The starting design was a nanobody of 121 residues directed against a nucleotidyltransferase domain-containing protein from Gemmatimonadota. All structures and changes in binding were predicted, not measured. Residues are numbered sequentially along each chain, without an antibody numbering scheme.

Target sequence: MHPAVLERIVRQIVEIAHPERIILFGSAARGEMGPHSDVDLLVVKAGDYLRRALAERIYIELDVDEAVDVVIATPEDLERYGDSFALVYYPALREGREVYRAA

Starting binder sequence: QVQLVESGGGLVQPGGSLRLSCAASGITISNQNMGWYRQAPGKQRELVARSLYNGGTKYADSVKGRFTISRDNDKSTVYLQMNSLKPEDTAVYYCNIKIYDYDRGKISNSWGQGTQVTVSS

Co-folded model of the target and the binder:
Amino acid sequence: MHPAVLERIVRQIVEIAHPERIILFGSAARGEMGPHSDVDLLVVKAGDYLRRALAERIYIELDVDEAVDVVIATPEDLERYGDSFALVYYPALREGREVYRAA
Amino acid sequence: QVQLVESGGGLVQPGGSLRLSCAASGITISNQNMGWYRQAPGKQRELVARSLYNGGTKYADSVKGRFTISRDNDKSTVYLQMNSLKPEDTAVYYCNIKIYDYDRGKISNSWGQGTQVTVSS
């Protein structure tokens, strides 16, 4: 995936969600994207918010040509469940590449 | 379990028309964003048209004025009317739905198997 494309996706998510971190994972992070691959992103946002409302805003407002899968987690979720190999956090935290971190 | 089945592809001469259909099952599409994407051999999959749940539409610049996306929520079906077809439109066309899982707070994509469109003299 071209770096400029990734930057555009990340910038939109930052503007919509104001997260602490974004982690690229899956085939895009490994450089193994096939013709049916999605861009998998873990969006880490702290605070007391309704995940449904945030996910809906991202769902509606994200305006990119690429197919993007977004998983929303709090830092507490990652602390509690990040080592659970049955959950999506595990491959993101182990094999993912951090593509955004707030200052 | 969401399933998308595309149909309506085929071989057509330049300047011709095709209408693609995408039937969705296992989900109500009335509140979902849906789209058509295409992929030519050796190229990345690209957006062709998007139908937003609020009634909005979006098109790639290369197809504006030639392609029209529409939906029939009662039939859980999205259509792509393709007019004035060019050889450059040759690709496998995929239907896409963004799935919003309220219980898990996850947004994901579901894809059909694709339908081949070939525009050749």

The binder's CDR3 lay between a target helix and a target strand. Its K98, Y100 and Y102 rested on the helix, K106 and N109 met the strand, and I107 touched both. From CDR1, Q32 and N33 hydrogen bonded to the helix at target Y59. CDR2 reached the following loop, where binder K58 formed a salt bridge with target D63, while framework residues R45, Y94 and W111 met the target loop from P35 to D38.

## Design 1: G105S

The predicted effect of G105S on binding, judged against the starting design, was a large improvement. In CDR3, glycine had only grazed target I72, whereas serine packed against target R51 and formed a backbone-to-backbone hydrogen bond with I72. Elsewhere, binder K98 gained a hydrogen bond to the target Y59 backbone, while binder R45 lost its salt bridge with target D38. The less flexible serine may have steadied the loop against the strand. The change was carried forward.

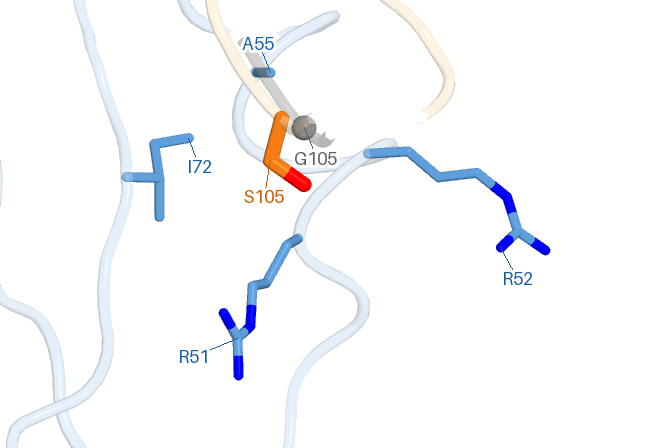
G105S near target R51, R52, A55 and I72, with the old side chain in gray, the new one in orange and target residues in blue. Only one of the repeated predictions is pictured each time, with dashes for its possible hydrogen bonds; a bond that most other predictions lack is treated as absent in the text.

## Design 2: Y100N

As a variant of the best design so far, Y100N was predicted to be a stronger binder. The CDR3 tyrosine had covered R52, A55 and Y59 of the target helix and hydrogen bonded to the R52 backbone. Asparagine kept only the packing on Y59, and binder Y102 lost a hydrogen bond to target R52. These losses did not explain the gain, although the large ring may have fitted awkwardly. The change was kept.

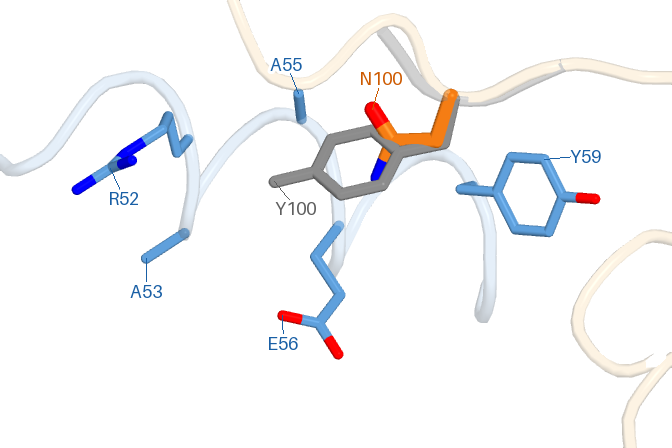
Y100N beside target R52, A55, E56 and Y59.

## Design 3: N109E

In the N109E variant, the predicted interaction with the target was greatly weakened. This CDR3 asparagine had packed on target A67 and hydrogen bonded to D69 and the backbone of V68. The variant could not be placed reliably on the target. Glutamate is longer, lacks the amide hydrogen bond donor and would bring negative charge close to target D38 and D69, any of which could have contributed. N109 was retained.

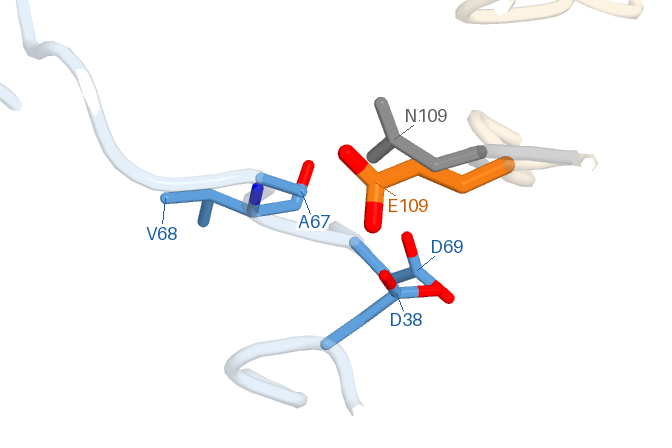
N109E laid onto the earlier design's pose, with target D38, A67, V68 and D69.

## Design 4: I107T

For the I107T variant, the interface was predicted to bind much worse. Binder I107 had packed against I58 and Y59 of the target helix and V70 of the strand, pairing its backbone with that of V70. With threonine, no dependable binding arrangement emerged. A shorter side chain bearing a hydroxyl group probably suited this hydrophobic site poorly, and the change was dropped.

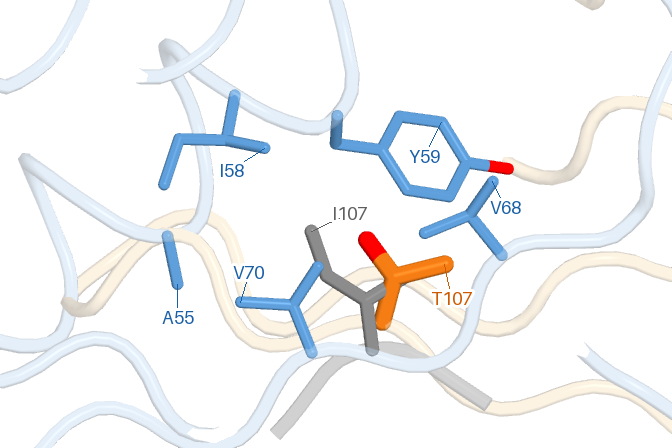
I107T laid onto the earlier design's pose, among target A55, I58, Y59, V68 and V70.

## Design 5: K106F

With K106F, the predicted affinity for the target fell sharply. The CDR3 lysine had rested on V71 of the target strand, and the position of the phenylalanine variant was uncertain. A rigid ring may have been harder to accommodate than a flexible chain, or the positive charge may have mattered; this design could not separate the two. K106 stayed.

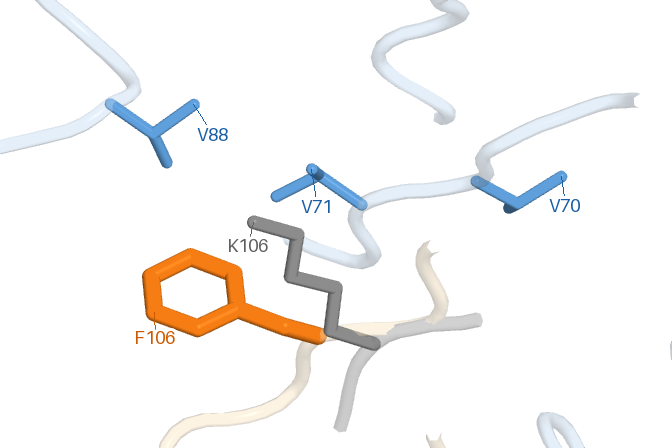
K106F with target V70, V71 and V88.

## Design 6: R50K

The R50K change did essentially nothing to predicted binding relative to the best design so far. The CDR2 arginine had hydrogen bonded to the backbone of V64 and D65 in the target loop. Lysine preserved the positive charge and the bond to V64, which suggested that the bond to D65 was dispensable. The change was not adopted.

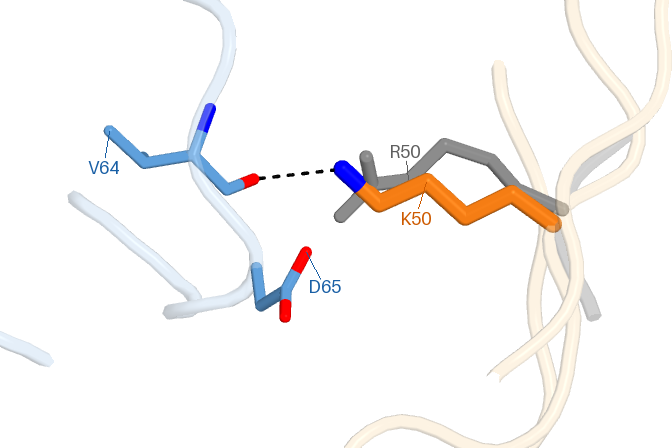
R50K beside target V64 and D65.

## Design 7: I107S

The computed effect of I107S on binding was a large reduction. Serine removed most of the hydrocarbon that had packed against target I58, Y59 and V70, and the complex could not be modelled with confidence. As with threonine, a small polar residue appeared unable to fill the space between helix and strand. Isoleucine was kept.

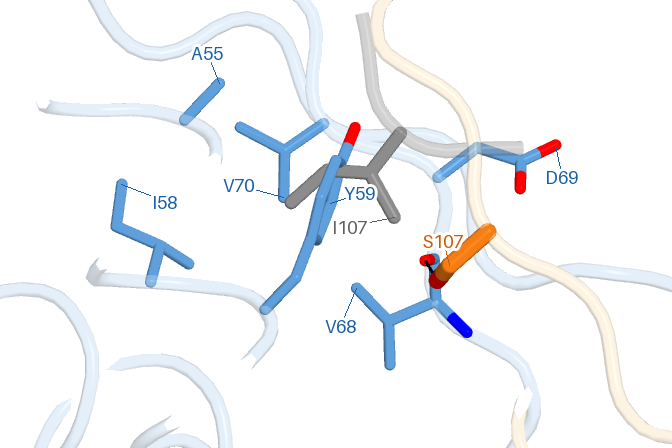
I107S among target A55, I58, Y59, V68 and V70.

## Design 8: N100L

Compared with the best design so far, N100L was predicted to bind the target more strongly. Asparagine had touched only target Y59, whereas leucine also packed against A55 and E56. Leucine is similar in shape but nonpolar, and it probably made a better cover for this face of the helix without the bulk of the original tyrosine. The change was carried forward.

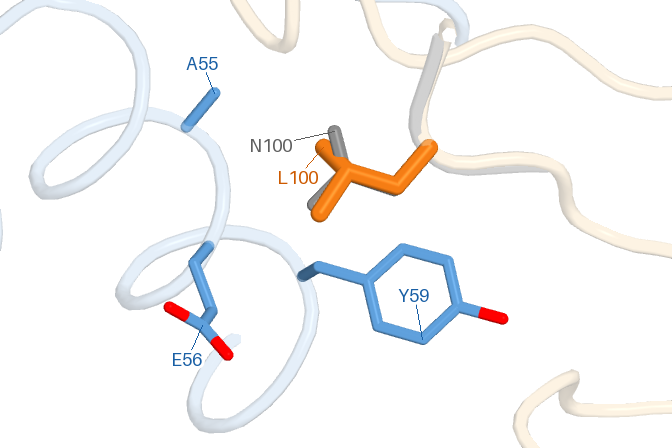
N100L against target A55, E56 and Y59.

## Design 9: R104N

In the R104N variant, the predicted interaction was preserved. Neither arginine nor asparagine made a lasting contact with the target from this CDR3 position, consistent with a side chain exposed to solvent. Its positive charge seemed to contribute little, and the change was not taken up.

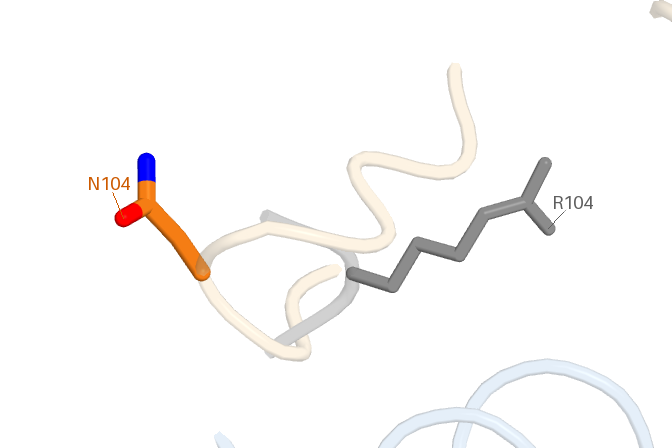
R104N with the old binder laid onto the new pose, and no target residue close enough to be drawn.

## Design 10: I107S

For I107S, now made alongside L100, the interface was predicted to bind far worse. The isoleucine had still been packed against target I58, Y59 and V70, and the serine variant again had no well-defined placement. The nearby leucine evidently did not compensate for that side chain, so I107 remained.

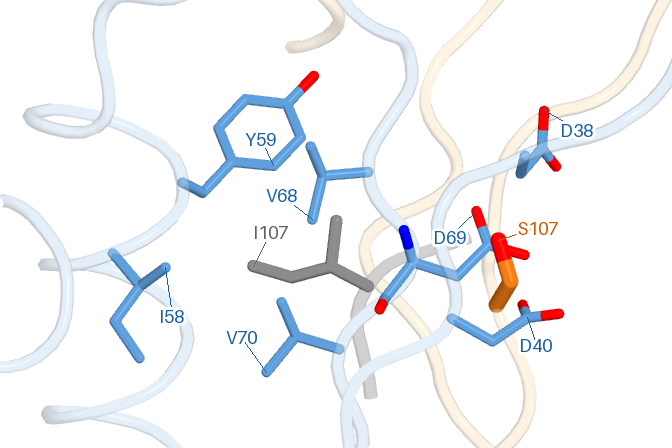
I107S laid onto the earlier design's pose, with target I58, Y59, V68, D69 and V70.

## Design 11: R104Y

With R104Y, the predicted affinity stayed about where it was. Unlike the arginine, which had no persistent contact, tyrosine packed against R52 of the target helix. However, neighboring binder S105 lost its packing on target R51, so one peripheral contact may simply have replaced another. R104 was retained.

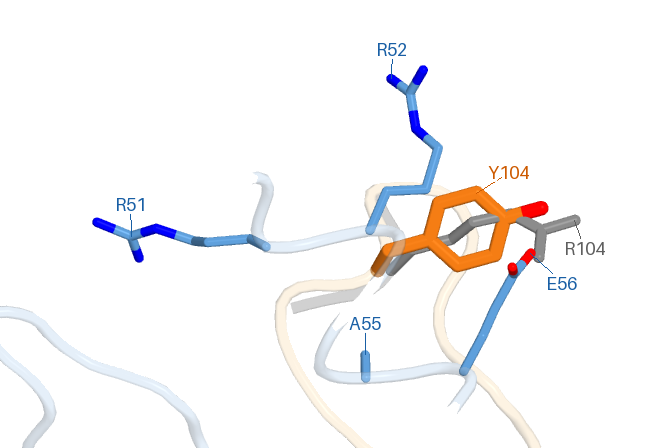
R104Y near target R51, R52, A55 and E56.

## Design 12: I107L

The I107L change reduced predicted binding relative to the best design so far. Leucine kept the packing on target I58, Y59 and V70 and the backbone pairing with V70, and it also reached A55. The contacts therefore did not account for the decline. Isoleucine branches closer to the backbone, which favors an extended strand and may have matched the site better. The change was dropped.

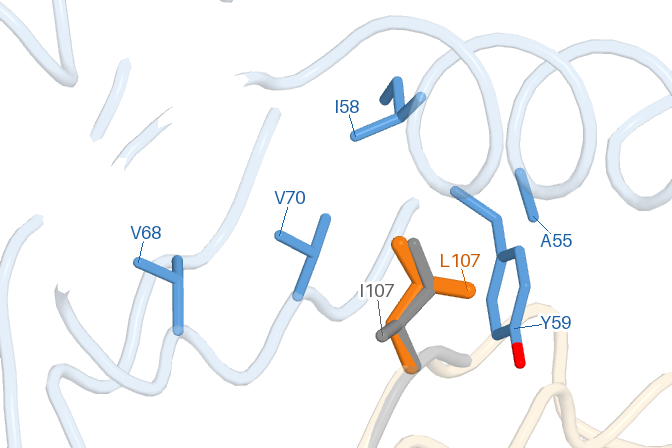
I107L among target A55, I58, Y59, V68 and V70.

## Design 13: N109L

The predicted effect of N109L on binding was a large reduction. Asparagine had packed on target D38 and A67 while hydrogen bonding to V68 and D69, and the leucine variant yielded no trustworthy model of the complex. Leucine is close in size and uncharged but cannot form side-chain hydrogen bonds. Together with the glutamate result, this pointed to a need for the amide itself, and N109 was kept.

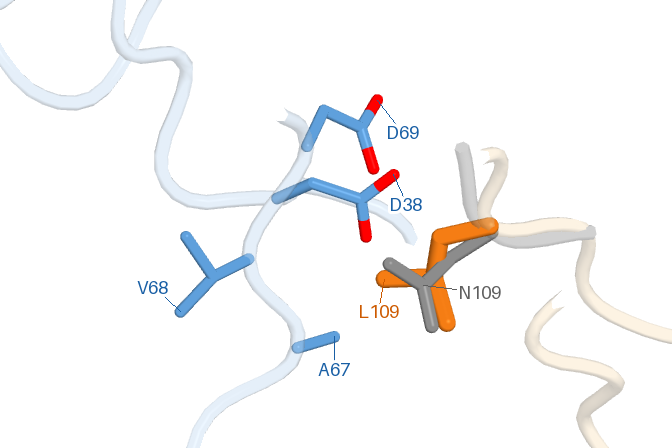
N109L laid onto the earlier design's pose, with target D38, A67, V68 and D69.

## Design 14: L100T

As a variant of the best design so far, L100T was predicted to be a much weaker binder. Leucine had covered target A55, E56 and Y59, whereas threonine only brushed Y59. Binder I107 gained packing on target A55, apparently without making up the loss. Threonine was probably too short to cover the helix, and it was not adopted.

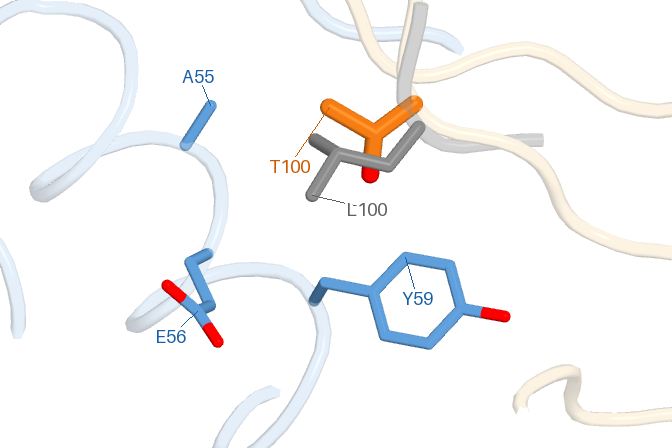
L100T beside target A55, E56 and Y59.

## Design 15: L100H

In the L100H variant, the computed interaction was greatly weakened. Histidine still packed on target A55 and E56 but no longer on Y59. Binder K98 and R50 also lost hydrogen bonds to the backbone of target Y59 and D65, respectively. The flat, polar ring may have fitted poorly enough to shift the surrounding interface. Leucine stayed.

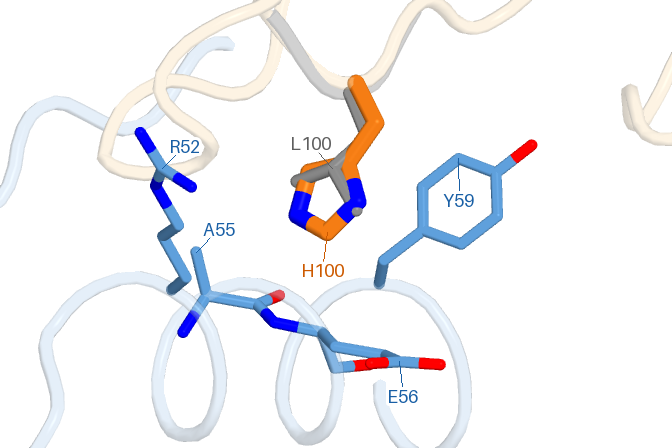
L100H near target R52, A55, E56 and Y59.

## Design 16: I107V

For the I107V variant, the interface was predicted to bind worse. Valine preserved the backbone pairing with target V70 and the packing on Y59, but its side chain no longer reached I58 or V70. Being a carbon shorter, it probably left the site underfilled, so branching near the backbone was not sufficient. The change was discarded.

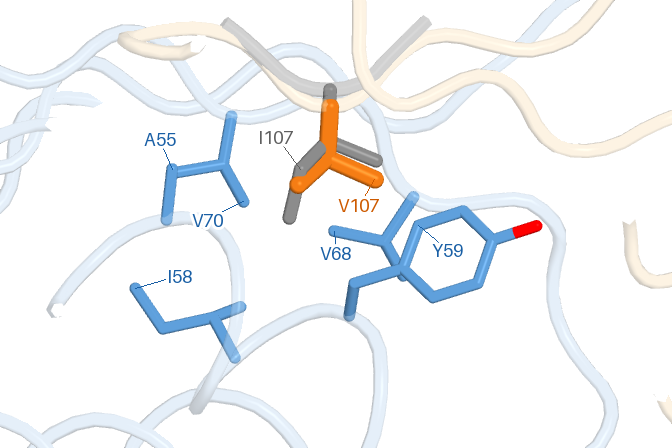
I107V among target A55, I58, Y59, V68 and V70.

## Design 17: Q32W

With Q32W, the predicted affinity for the target rose. The CDR1 glutamine had hydrogen bonded to target Y59, and tryptophan packed against that residue instead. Binder K98 lost its hydrogen bond to the Y59 backbone, but a broad aromatic surface against the tyrosine probably outweighed the lost polar contacts. The change was carried forward.

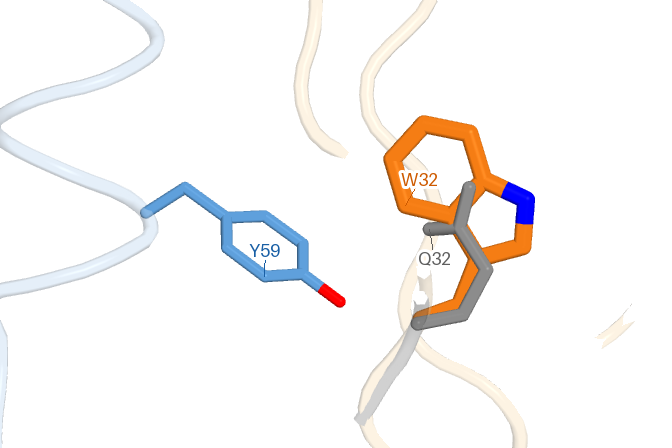
Q32W beside target Y59.

## Design 18: S105G

The S105G change did essentially nothing to predicted binding. Serine had packed on target R51, while the restored glycine only skimmed R51, A55 and the strand from V70 to I72. The large benefit of serine in design 1 thus did not hold once L100 and W32 were present. Its backbone bond to target I72 was already absent here, and any steadying of the loop may have become less important. S105 was left in place.

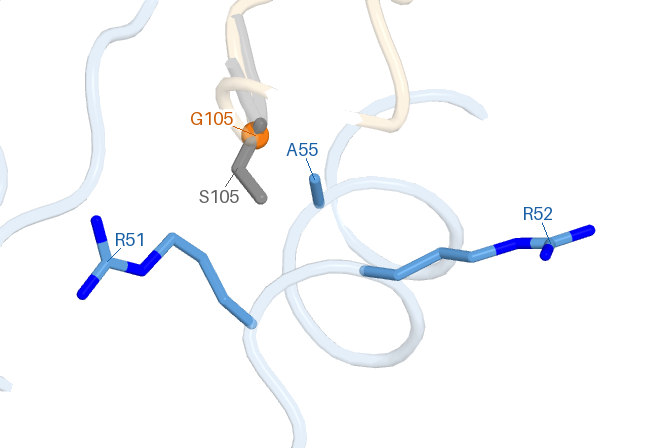
S105G near target R51, R52 and A55.

## Design 19: I107L

The predicted effect of I107L, now made alongside W32, was a reduction in binding. As before, leucine retained the isoleucine's contacts with target I58, Y59 and V70 and added A55. The repeated result supported a preference for the shape of isoleucine that the contacts alone did not reveal. The change was not kept.

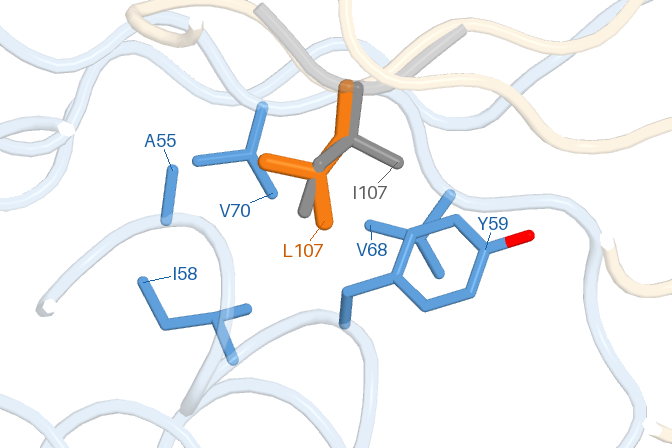
I107L with target A55, I58, Y59, V68 and V70.

## The final design

The best design overall was design 17, which differed from the start by Q32W, Y100L and G105S. Its interface was modelled with confidence, and it was predicted to bind far better than the starting design.

Final binder sequence: QVQLVESGGGLVQPGGSLRLSCAASGITISNWNMGWYRQAPGKQRELVARSLYNGGTKYADSVKGRFTISRDNDKSTVYLQMNSLKPEDTAVYYCNIKILDYDRSKISNSWGQGTQVTVSS

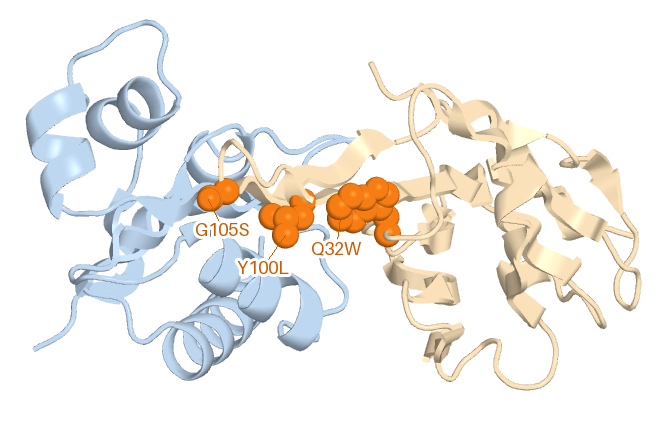
The whole final complex, with the target in pale blue, the binder in pale orange and the side chains that differ from the start as orange spheres.

## What the predictions favored

The predictions favored a CDR3 anchored along the target strand. Binder position 107 called for isoleucine against target I58, Y59 and V70: leucine and valine fell short, and small polar residues fared far worse. Position 109 favored asparagine, hydrogen bonded to target V68 and D69, over either an acidic or a nonpolar replacement. At position 106, over target V71, lysine was strongly preferred to phenylalanine, the only alternative tried.

On the helix, the predictions favored nonpolar packing around target Y59, from tryptophan at binder position 32 and leucine at 100. Polarity alone did not explain position 100, since asparagine improved on tyrosine, but threonine and histidine were choices to avoid. Serine at 105 helped in the starting design and was later interchangeable with glycine. Position 50 accepted either arginine or lysine against the target loop, and position 104 tolerated charged, polar and aromatic side chains with no predicted gain.